Notes on a designed binder for the nickel chaperone HypA

One arginine stands out at this site: it sits in a loop of the target, carries a positive charge, and in the starting model has two acidic side chains and two aromatic ones of the binder gathered around it. The target is HypA from Butyricicoccus, a maturation protein that helps deliver nickel to hydrogenase enzymes. The binder is a small single-chain protein of 94 residues. Every structure and every effect on binding described here came from computation, not from an experiment.

Target sequence: MHEGAVCREILLIAERAAQQHGIRDITGITLAVGAQSCVNPAQLQFFFEIAKQGTQASHAVLTIEQDDTITGARQEFVRGIEGD
Starting binder: QALDPDGDFAIRANPFRLRNADGEEEYVILFELERFPPNSDEPEWDFLLRTEWPADADPEEVAREMARLLARYGRRTKVEFEFDGGEPRRFDDD

Folding the sequences together gives this model.
């Protein structure tokens, strides 16, 4: 399940960054997707709402941005987080 | 993490923004290692090494250091580097 795996990696990256920088509650996560991405945004949002429960990102809004400058095999990148 | 010792690997340098509730921003560079089978239909979404560097770090210097770390763990594969989502560049162990 591709979107499920993407969600797990998004949360791993976000939580590690939050812990390293003293962010306790992640309120926003930004994901960039390229033109060659197989990710379905609506399906990713659905999986994210489930996967985020019980994590430091349980209140986070996932923002998915199209970035046509992305080339290469990987087409999805976490660009940043917001929180307190 | 399981590595395929015969596989190729990519190191990707991604700018990463951290923003707090006061609107203060910090930028770092996330360097992520993944298996890089260029002809694969489903690239691996695995990170074997993930390091964080200051935003002013030279991405090529960081990429060379990560290649050296891979060599120390007995990985003598070609390492390709991708910067800003672009095409991979290759570096060998120093």
């Amino acid at each position: 399940m591709h979107e499920g795996a993407v969600c797990r990696e998004i949360l791993l990256i976000a939580e590690r960054a939050a812990q390293q920088h003293g962010i306790r509650d992640i309120t926003g996560i930004t994901l960039a997707v390229g033109a060659q991405s197989c990710v379905n945004p609506a399906q990713l949002q659905f999986f994210f709402e489930i996967a985020k429960q019980g994590t430091q990102a349980s209140h986070a809004v996932l923002t998915i941005e199209q970035d046509d400058t992305i080339t290469g095999a990987r087409q999805e990148f976490v660009r940043g987080i917001e929180g307190d | 993490q399981a590595l395929d010792p015969d596989g190729d690997f990519a190191i990707r340098a991604n700018p990463f923004r951290l923003r707090n509730a006061d609107g203060e921003e910090e930028y770092v560079i996330l360097f992520e290692l993944e298996r890089f089978p260029p002809n694969s239909d489903e690239p691996e979404w695995d990170f074997l090494l993930r390091t964080e560097w200051p935003a002013d770090a030279d991405p090529e210097e960081v990429a060379r250091e990560m290649a050296r770390l891979l060599a120390r763990y007995g990985r003598r594969t070609k390492v390709e580097f991708e910067f800003d989502g672009g095409e991979p560049r290759r570096f060998d162990d120093d």

The arginine is target Arg74. In the starting model, binder Glu32 and Glu34 formed salt bridges with it, and Trp45 and Phe47 packed against it. Beside it, the binder's first strand paired with a target strand: Arg17 and Arg19 shared backbone hydrogen bonds with target Arg79, Ile81 and Gly83, while Phe16 lay over a greasy patch that included target Ile13, Ala17 and Ile81. Arg50, on the third strand, formed a salt bridge with target Glu9. Mutations were made in the binder only, and each variant was compared with the incumbent, the best design up to that point.

The first variant combined p.Leu18Val, on the first strand, with p.Gly86Arg, in a loop near the C-terminus. Leu18 had packed on target Ala17, His21 and Ile81; Gly86 had only grazed Thr71. Under this variant, interaction with the target was predicted to be strongly favoured, and both mutations were carried forward. Val18 kept His21 and Ile81 but gave up Ala17, and Arg86 made only light contact with Thr69 and Thr71. Binder Glu26 gained a hydrogen bond to His21. These changes look small beside so large a predicted gain, and the contacts do not fully explain it.

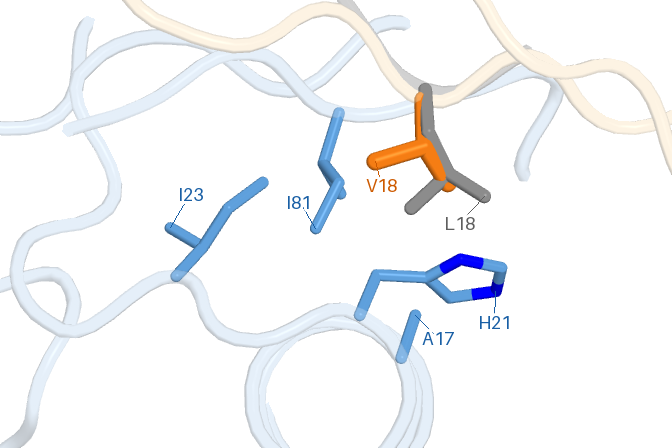
Close-up of p.Leu18Val, with the old side chain gray, the new one orange, and target residues Ala17, His21, Ile23 and Ile81 blue. These views use one predicted model apiece and draw its polar contacts as dashes; only those that persist from model to model count as bonds in the text.

Next came p.Asn20Lys, p.Glu26Tyr and p.Phe36Leu. Asn20 had brushed target Gly83, Glu26 had held its hydrogen bond to His21, and Phe36 had packed on Ala73. The triple variant was predicted to bind the target more avidly than the incumbent, and it became the new one. The side chain of Lys20 now made a hydrogen bond to the backbone of His21 and packed on Ile23. Tyr26 touched His21 only lightly, and Leu36 had no steady contact. The longer, charged lysine probably helped, though the three mutations were never separated.

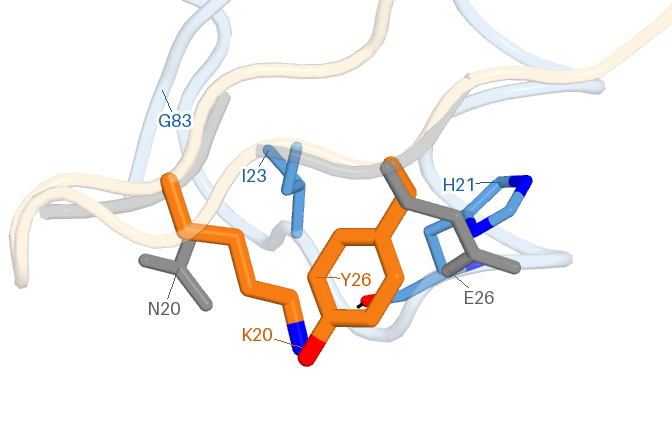
Close-up of p.Asn20Lys and p.Glu26Tyr, with target residues His21, Ile23 and Gly83.

The following variant paired p.Phe16Val with p.Ala21Arg. Phe16 had covered target Ile13, Ala17, Val78, Arg79, Gly80 and Ile81; Ala21 had shared backbone hydrogen bonds with Gly83 and packed on the target's Asp84. Binding with this pair was predicted to worsen, so the incumbent stayed. Arg21 added a salt bridge to the target's Asp84, but Val16 reached only Val78 and Gly80. A likely reason is that valine is too small to cover the patch that phenylalanine filled.

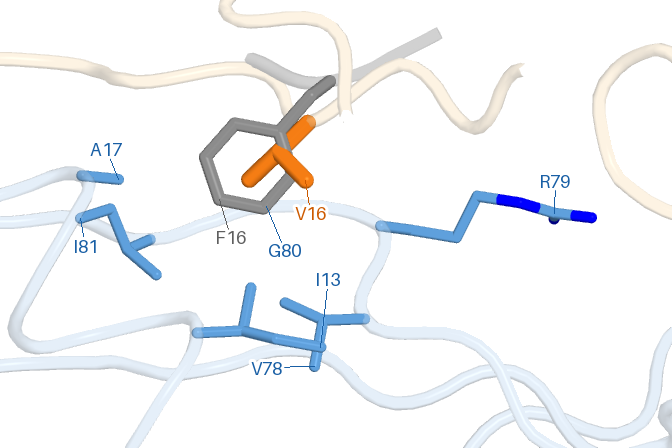
Close-up of p.Phe16Val, with target residues Ile13, Ala17, Val78, Arg79, Gly80 and Ile81.

Then p.Lys20Gln, p.Leu49Gly and p.Arg50Trp were tried together. Lys20 had its hydrogen bond to the His21 backbone and its packing on Ile23, Leu49 had no steady target contact, and Arg50 bridged to target Glu9 and packed on Ile13. What was modelled here appeared to impair binding to the target, and the incumbent stayed. Gln20 kept only Ile23, and Trp50 moved its packing to target Arg16 and Ala17. Tryptophan has no charge to pair with Glu9, which may account for part of the loss.

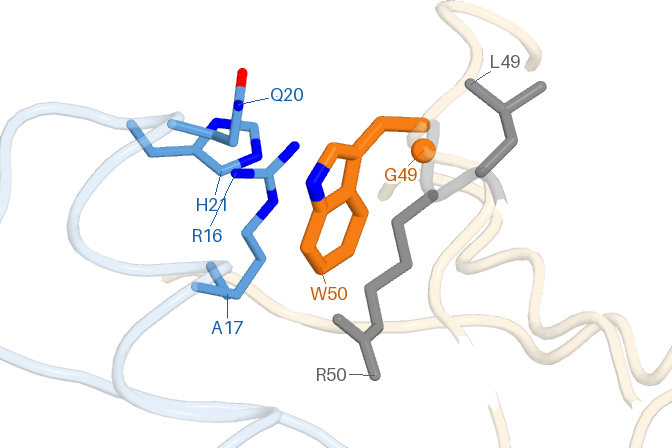
Close-up of p.Arg50Trp and p.Leu49Gly, with the old binder laid onto the new pose and target residues Arg16, Ala17, Gln20 and His21.

The next variant carried p.Phe16Tyr, p.Val18Met and p.Asp84Asn. Phe16 still covered its broad patch, Val18 packed on target His21 and Ile81, and the binder's Asp84, in a loop, formed a salt bridge with target Arg79. Applied to this binder, the three mutations were predicted to be strongly detrimental to binding the target; the incumbent stayed. The model could not place this variant reliably, so its new contacts cannot be read. Asparagine does lack the charge needed to pair with Arg79, but the contacts cannot show how much that mattered.

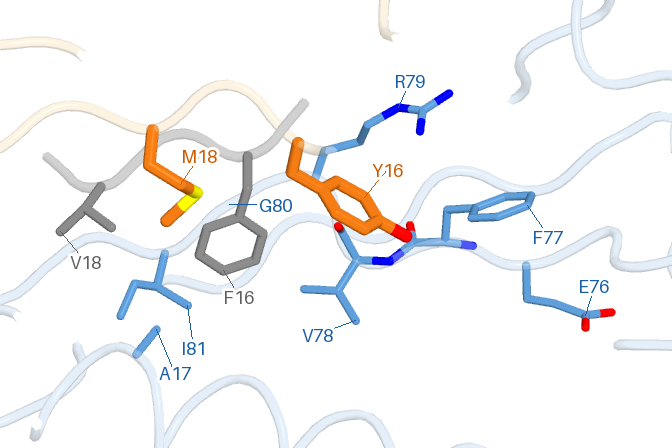
Close-up of p.Phe16Tyr and p.Val18Met, with the variant laid onto the earlier design's pose and target residues Ala17, Glu76, Phe77, Val78, Arg79, Gly80 and Ile81.

A milder set followed: p.Pro15Val, p.Arg19Lys and p.Lys20Arg. Pro15 had grazed target Arg79, Arg19 had joined its backbone bonds to a salt bridge with Glu82, and Lys20 had held the His21 backbone and Ile23. Under this variant, interaction with the target was predicted to be essentially unaffected, and the incumbent was kept. Lys19 retained its backbone bonds and its packing on Glu82 but not the salt bridge, while the side chain of Arg20 bonded to the backbones of His21 and Gly22. All the swaps at 19 and 20 preserved positive charge, which may be why so little changed.

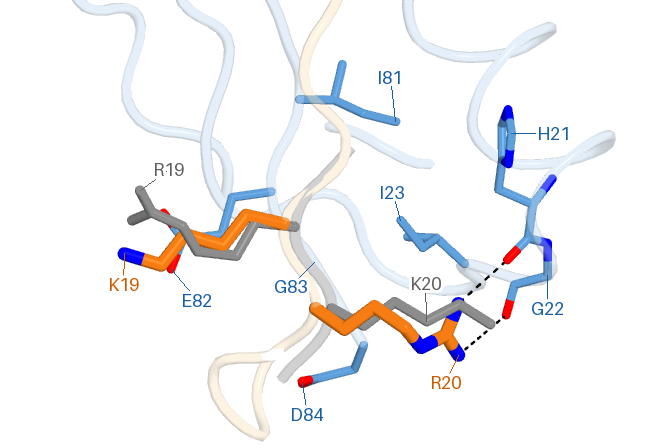
Close-up of p.Arg19Lys and p.Lys20Arg, with target residues His21, Gly22, Ile23, Ile81, Glu82, Gly83 and Asp84.

Three residues away from the interface were changed next: p.Pro43Met, p.Asp56Ser and p.Gly74Ala. None had any steady contact with the target. The variant was predicted to bind more avidly than the incumbent, and all three mutations were carried forward. The new residues did not touch the target either, but neighbouring Glu44 gained a hydrogen bond to target His2 and packed on His2 and Ala5. The effect was therefore presumably indirect, and the contacts do not say which mutation mattered.

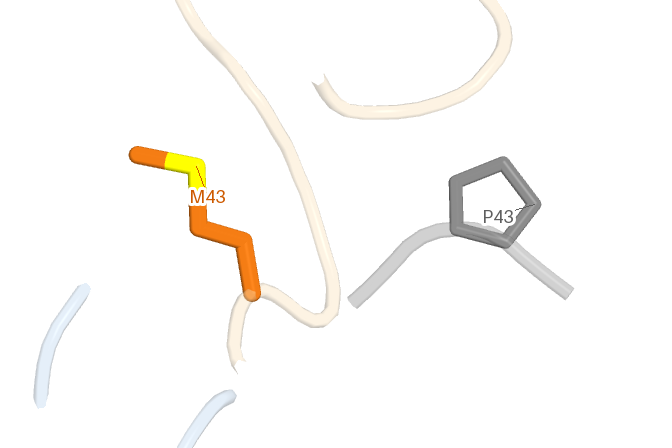
Close-up of p.Pro43Met, with the old binder laid onto the new pose and no target residue close enough to be drawn.

Against this new incumbent, p.Arg50Trp returned, now with p.Asp84Arg. Arg50 bridged to target Glu9 and packed on Ile13, despite sitting near the like-charged Arg74; the binder's Asp84 bridged to Arg79. Binding with this pair was predicted to worsen greatly, and the incumbent stayed. The pose shifted, Trp50 packed on target Arg16 and Ala17, Arg84 merely grazed Thr71, and Glu44 lost His2 and Ala5. Both mutations removed an attractive charge pair, and an arginine at 84 would probably repel Arg79.

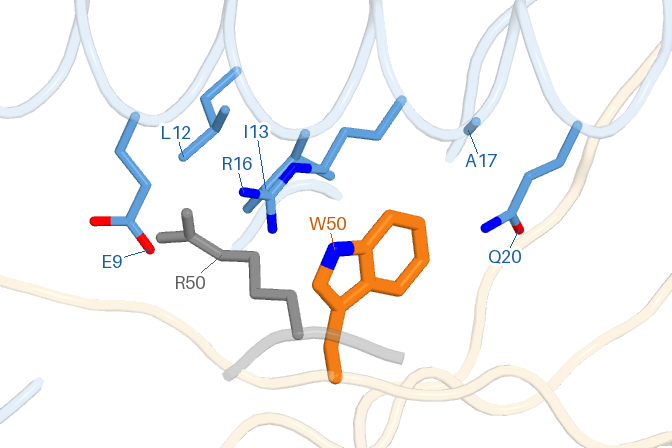
Close-up of p.Arg50Trp, with target residues Glu9, Leu12, Ile13, Arg16, Ala17 and Gln20.

Two tryptophans came together in p.Phe47Trp and p.Arg50Trp. Phe47 had packed on target Glu9 and Arg74, and Arg50 had its bridge to Glu9. What was modelled in this case appeared to impair binding severely, and the incumbent stayed. Neither tryptophan held a steady target contact, and Glu44 again lost His2 and Ala5. Losing the charge pair with Glu9 is a plausible contributor.

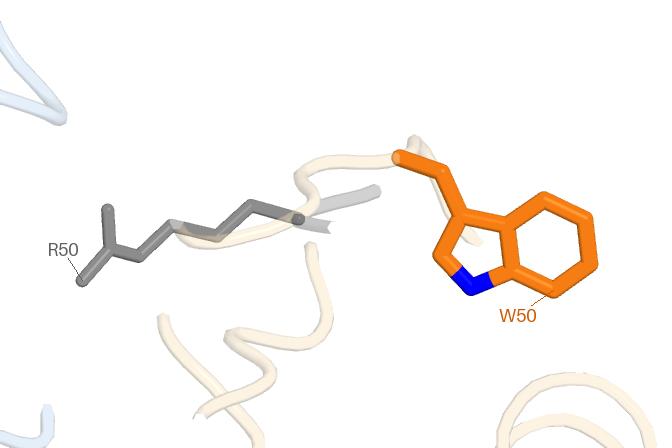
Close-up of p.Arg50Trp, with the old binder laid onto the new pose and no target residue close enough to be drawn.

The next variant kept Arg50 and combined p.Phe47Trp with p.Thr51Ile and p.Pro59Ala. Phe47 had its packing on Glu9 and Arg74; Thr51 and Pro59 had no steady target contact. Applied to this binder, the set was predicted to be detrimental to binding the target, and the incumbent stayed. Trp47 only skimmed Glu9, and both Glu44 and Trp45 lost contact with target His2, although binder Glu34 gained a salt bridge with Arg74. The larger tryptophan may simply have fitted poorly where phenylalanine had sat.

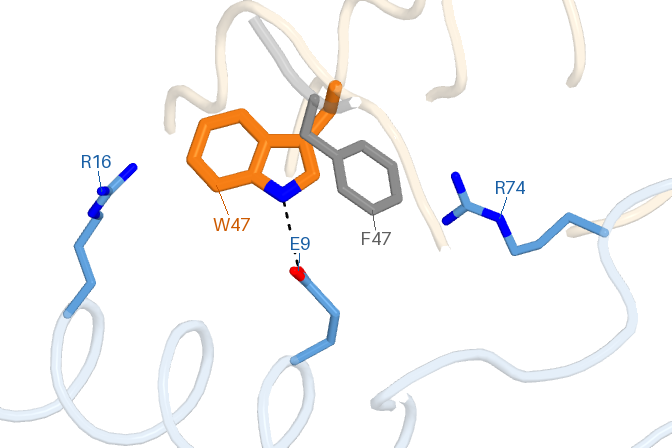
Close-up of p.Phe47Trp, with target residues Glu9, Arg16 and Arg74.

Then p.Ala21Arg, p.Phe47Trp and p.Asp84Arg were joined. Ala21 had paired through its backbone with target Gly83, Phe47 had packed on Glu9 and Arg74, and the binder's Asp84 had bridged to Arg79. Under this variant, interaction with the target was predicted to be strongly disfavoured; the incumbent stayed. Arg21 did gain a salt bridge to the target's Asp84, but Trp47 barely met Glu9, Arg84 touched nothing steadily, and the pose shifted. One new charge pair evidently did not offset the other losses in the model.

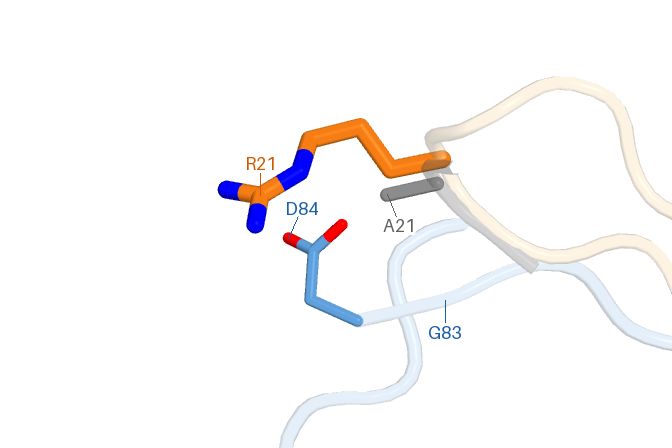
Close-up of p.Ala21Arg, with target residues Gly83 and Asp84.

The variant after that held p.Asn14His, p.Phe16Val and p.Val28Gly. Asn14 had packed on target Phe77, Phe16 on its wide patch, and Val28 had lightly touched His21. It was predicted to bind the target far less avidly than the incumbent, which stayed. No reliable placement emerged, so no new contacts can be described. The smaller side chains at 16 and 28 offer less nonpolar surface, a possible reason.

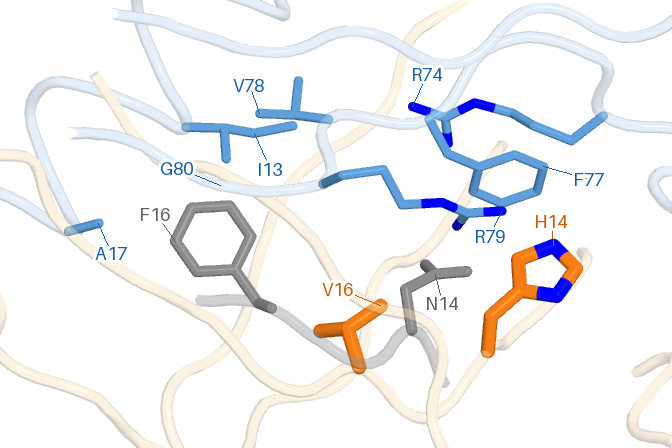
Close-up of p.Phe16Val and p.Asn14His, with the variant laid onto the earlier design's pose and target residues Ile13, Ala17, Arg74, Phe77, Val78, Arg79 and Gly80.

With p.Asn14His and p.Phe16Val kept and p.Ala21Arg in the third place, the same Phe77 packing, broad Phe16 patch and Ala21 backbone pairing were at stake. Binding was predicted to worsen greatly, and the incumbent stayed. His14 kept Phe77 and its side chain bonded to the backbone of Val78, and Arg21 bridged to the target's Asp84. Val16, however, reached only Gly80, and Glu44 lost His2. The lost nonpolar cover at 16 probably outweighed the polar gains.

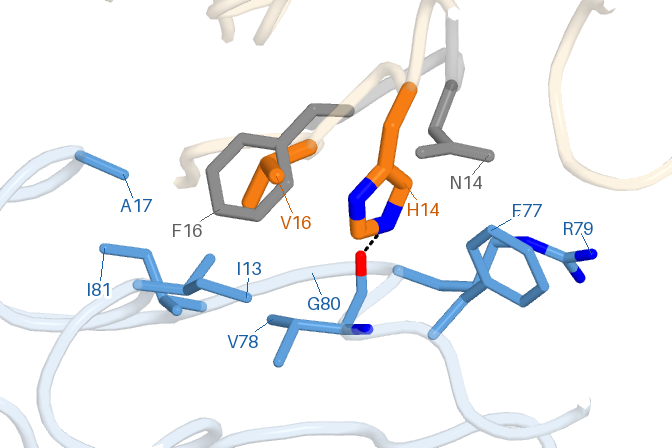
Close-up of p.Phe16Val and p.Asn14His, with target residues Ile13, Ala17, Phe77, Val78, Arg79, Gly80 and Ile81.

Next, p.Glu32Asp was combined with p.Arg86Leu. Glu32 had bridged to target Arg74, and Arg86 had lightly touched Thr69, Thr71 and Gly72. What was modelled appeared to impair binding severely, and the incumbent stayed. Neither new residue kept a steady target contact; Glu34 took up the bridge to Arg74, but the pose shifted and Glu44 lost His2. Aspartate has the same charge as glutamate on a shorter side chain, so reach may have been the problem.

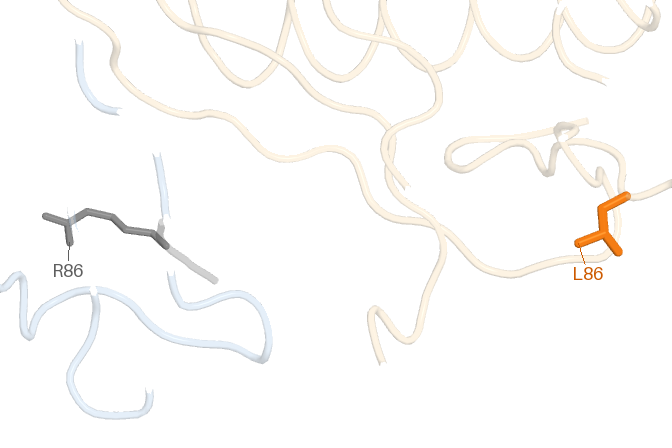
Close-up of p.Arg86Leu, with the old binder laid onto the new pose and no target residue close enough to be drawn.

The first strand was changed again with p.Arg12Glu and p.Arg17Ile, alongside p.Tyr26Leu on the second. Arg12 had packed on target Arg74 despite the like charge, Arg17 had backbone bonds with Arg79 and Ile81, and Tyr26 had brushed His21. Applied to this binder, the set was predicted to be strongly detrimental to binding the target; the incumbent stayed. Ile17 kept both backbone pairings and Leu26 packed on His21, but Glu12 only grazed Phe77. The pose shifted and Arg19 lost its bridge to Glu82. Opposite charge at 12 did not secure Arg74, and the contacts do not show which mutation did the damage.

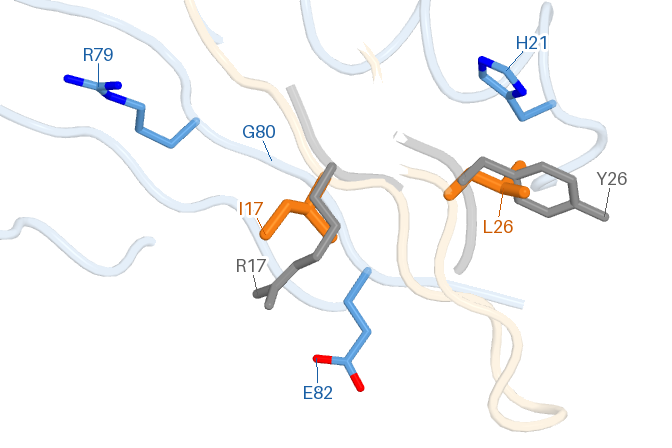
Close-up of p.Arg17Ile and p.Tyr26Leu, with target residues His21, Arg79, Gly80 and Glu82.

A double variant then joined p.Phe16Val to p.Asp84Arg, putting at stake the wide Phe16 patch and the binder Asp84 bridge to target Arg79. Under this variant, interaction with the target was predicted to be strongly disfavoured, and the incumbent stayed. Val16 packed only on Gly80, Arg84 had no steady contact, and the shifted pose also cost Arg12 its packing on Arg74. Lost nonpolar cover and a reversed charge are both likely contributors.

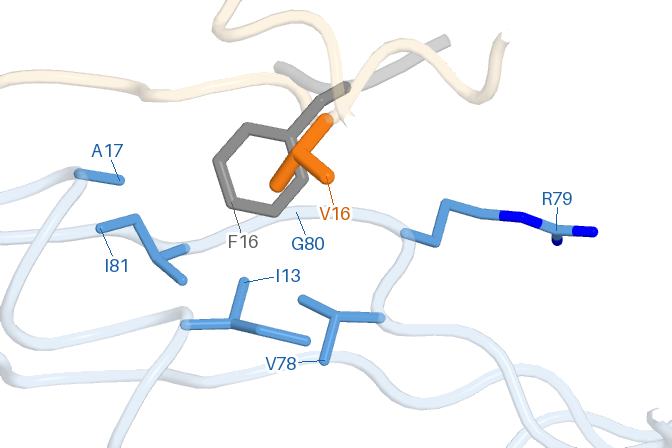
Close-up of p.Phe16Val, with target residues Ile13, Ala17, Val78, Arg79, Gly80 and Ile81.

The next set was p.Arg17Pro, p.Ala21Lys and p.Phe47Ile. Arg17 and Ala21 had contributed backbone hydrogen bonds to the strand pairing, and Phe47 had packed on target Glu9 and Arg74. The variant was predicted to bind the target less avidly than the incumbent, which stayed. Pro17 kept its backbone bond with Ile81 but lost the one with Arg79, Lys21 paired with Gly83 as alanine had, and Ile47 barely met its old partners. Proline lacks the backbone hydrogen that strand pairing uses, which fits the lost bond.

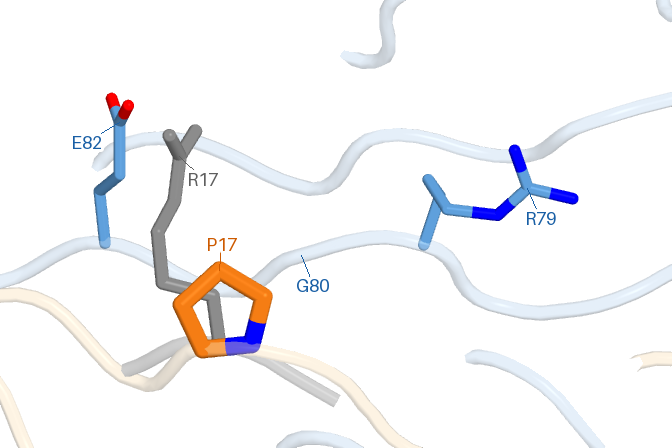
Close-up of p.Arg17Pro, with target residues Arg79, Gly80 and Glu82.

Three charged residues were replaced at once in p.Arg19Asn, p.Arg50Val and p.Asp84Gly. They had formed salt bridges with target Glu82, Glu9 and Arg79 respectively. Binding with this set was predicted to worsen, and the incumbent stayed. Asn19 kept its backbone bonds and its packing on Glu82, Val50 lost steady contact, and Gly84 offered only a backbone hydrogen bond to Arg79. The loss of all three charge pairs is the likeliest reason.

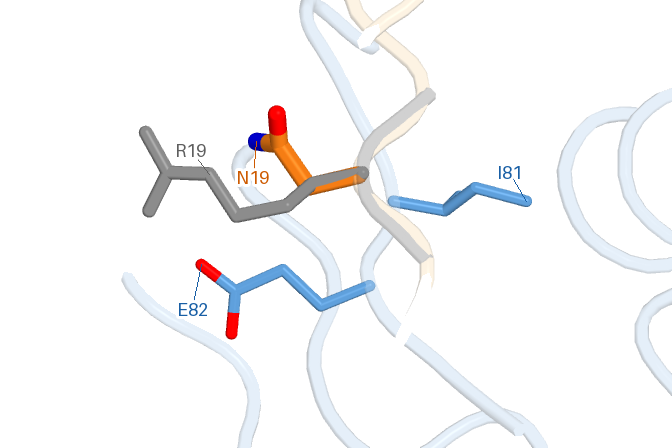
Close-up of p.Arg19Asn, with target residues Ile81 and Glu82.

Another triple variant brought p.Arg12Asn, p.Glu32Tyr and p.Glu52Lys. Arg12 had packed on target Arg74, Glu32 had bridged to it, and Glu52 had a hydrogen bond to His21. What was modelled appeared to impair binding to the target, and the incumbent stayed. Asn12 and Tyr32 both packed on Arg74 and Phe77, and the tyrosine side chain bonded to the Val78 backbone, but Lys52 made no steady contact and Glu44 lost His2 as the pose shifted. Tyrosine cannot replace glutamate's charge beside Arg74, which may explain part of the loss.

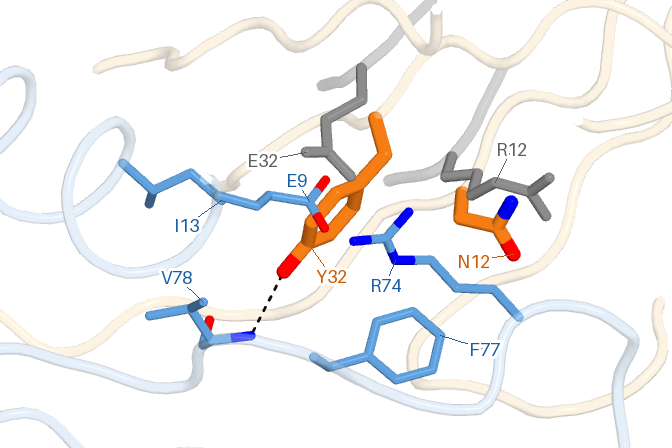
Close-up of p.Glu32Tyr and p.Arg12Asn, with target residues Glu9, Ile13, Arg74, Phe77 and Val78.

The best design overall was therefore the incumbent set by the variant with p.Pro43Met, p.Asp56Ser and p.Gly74Ala, which also carried p.Leu18Val, p.Gly86Arg, p.Asn20Lys, p.Glu26Tyr and p.Phe36Leu. It was predicted to bind far better than the starting design.

Final binder: QALDPDGDFAIRANPFRVRKADGEEYYVILFELERLPPNSDEMEWDFLLRTEWPASADPEEVAREMARLLARYARRTKVEFEFDGREPRRFDDD

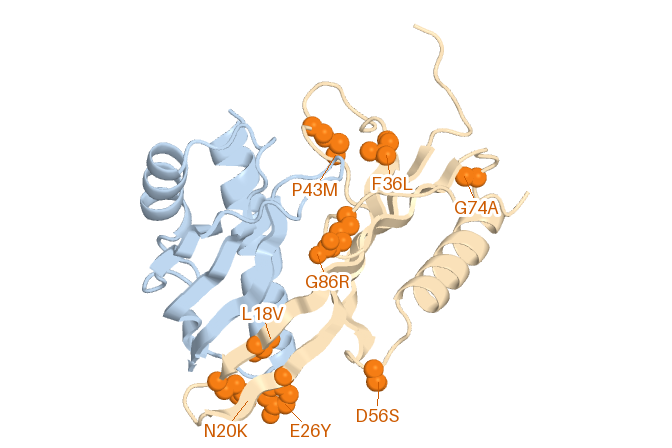
The whole final complex, with the target pale blue, the binder pale orange, and the side chains that differ from the start shown as orange spheres.

What did this target want from a binder? The predictions favoured a first strand that pairs with the target's edge through the backbones of residues 17, 19 and 21, so proline is a poor choice at 17. Position 16 wanted a large, fully nonpolar aromatic: every set containing valine or tyrosine there was predicted to be worse. Valine served well at 18. Positive charge suited 19, near target Glu82, and 20, beside the His21 backbone; lysine and arginine seemed interchangeable there, within a set that was neutral as a whole.

Around the target's charged residues, the predictions favoured arginine at 50 for Glu9, glutamate at 32 for Arg74, and aspartate at 84 for Arg79. Phenylalanine at 47 and glutamate at 52 also looked worth keeping, as did the contact between Glu44 and target His2, which was lost in many of the weaker variants. What to avoid was tryptophan at 47 or 50, arginine at 84, and small side chains at 16. An added charge at 21 never accompanied a predicted gain, even when it formed a new salt bridge. Because mutations always came in groups, each of these lessons is a well-supported suspicion about a position, not a proven effect of a single residue.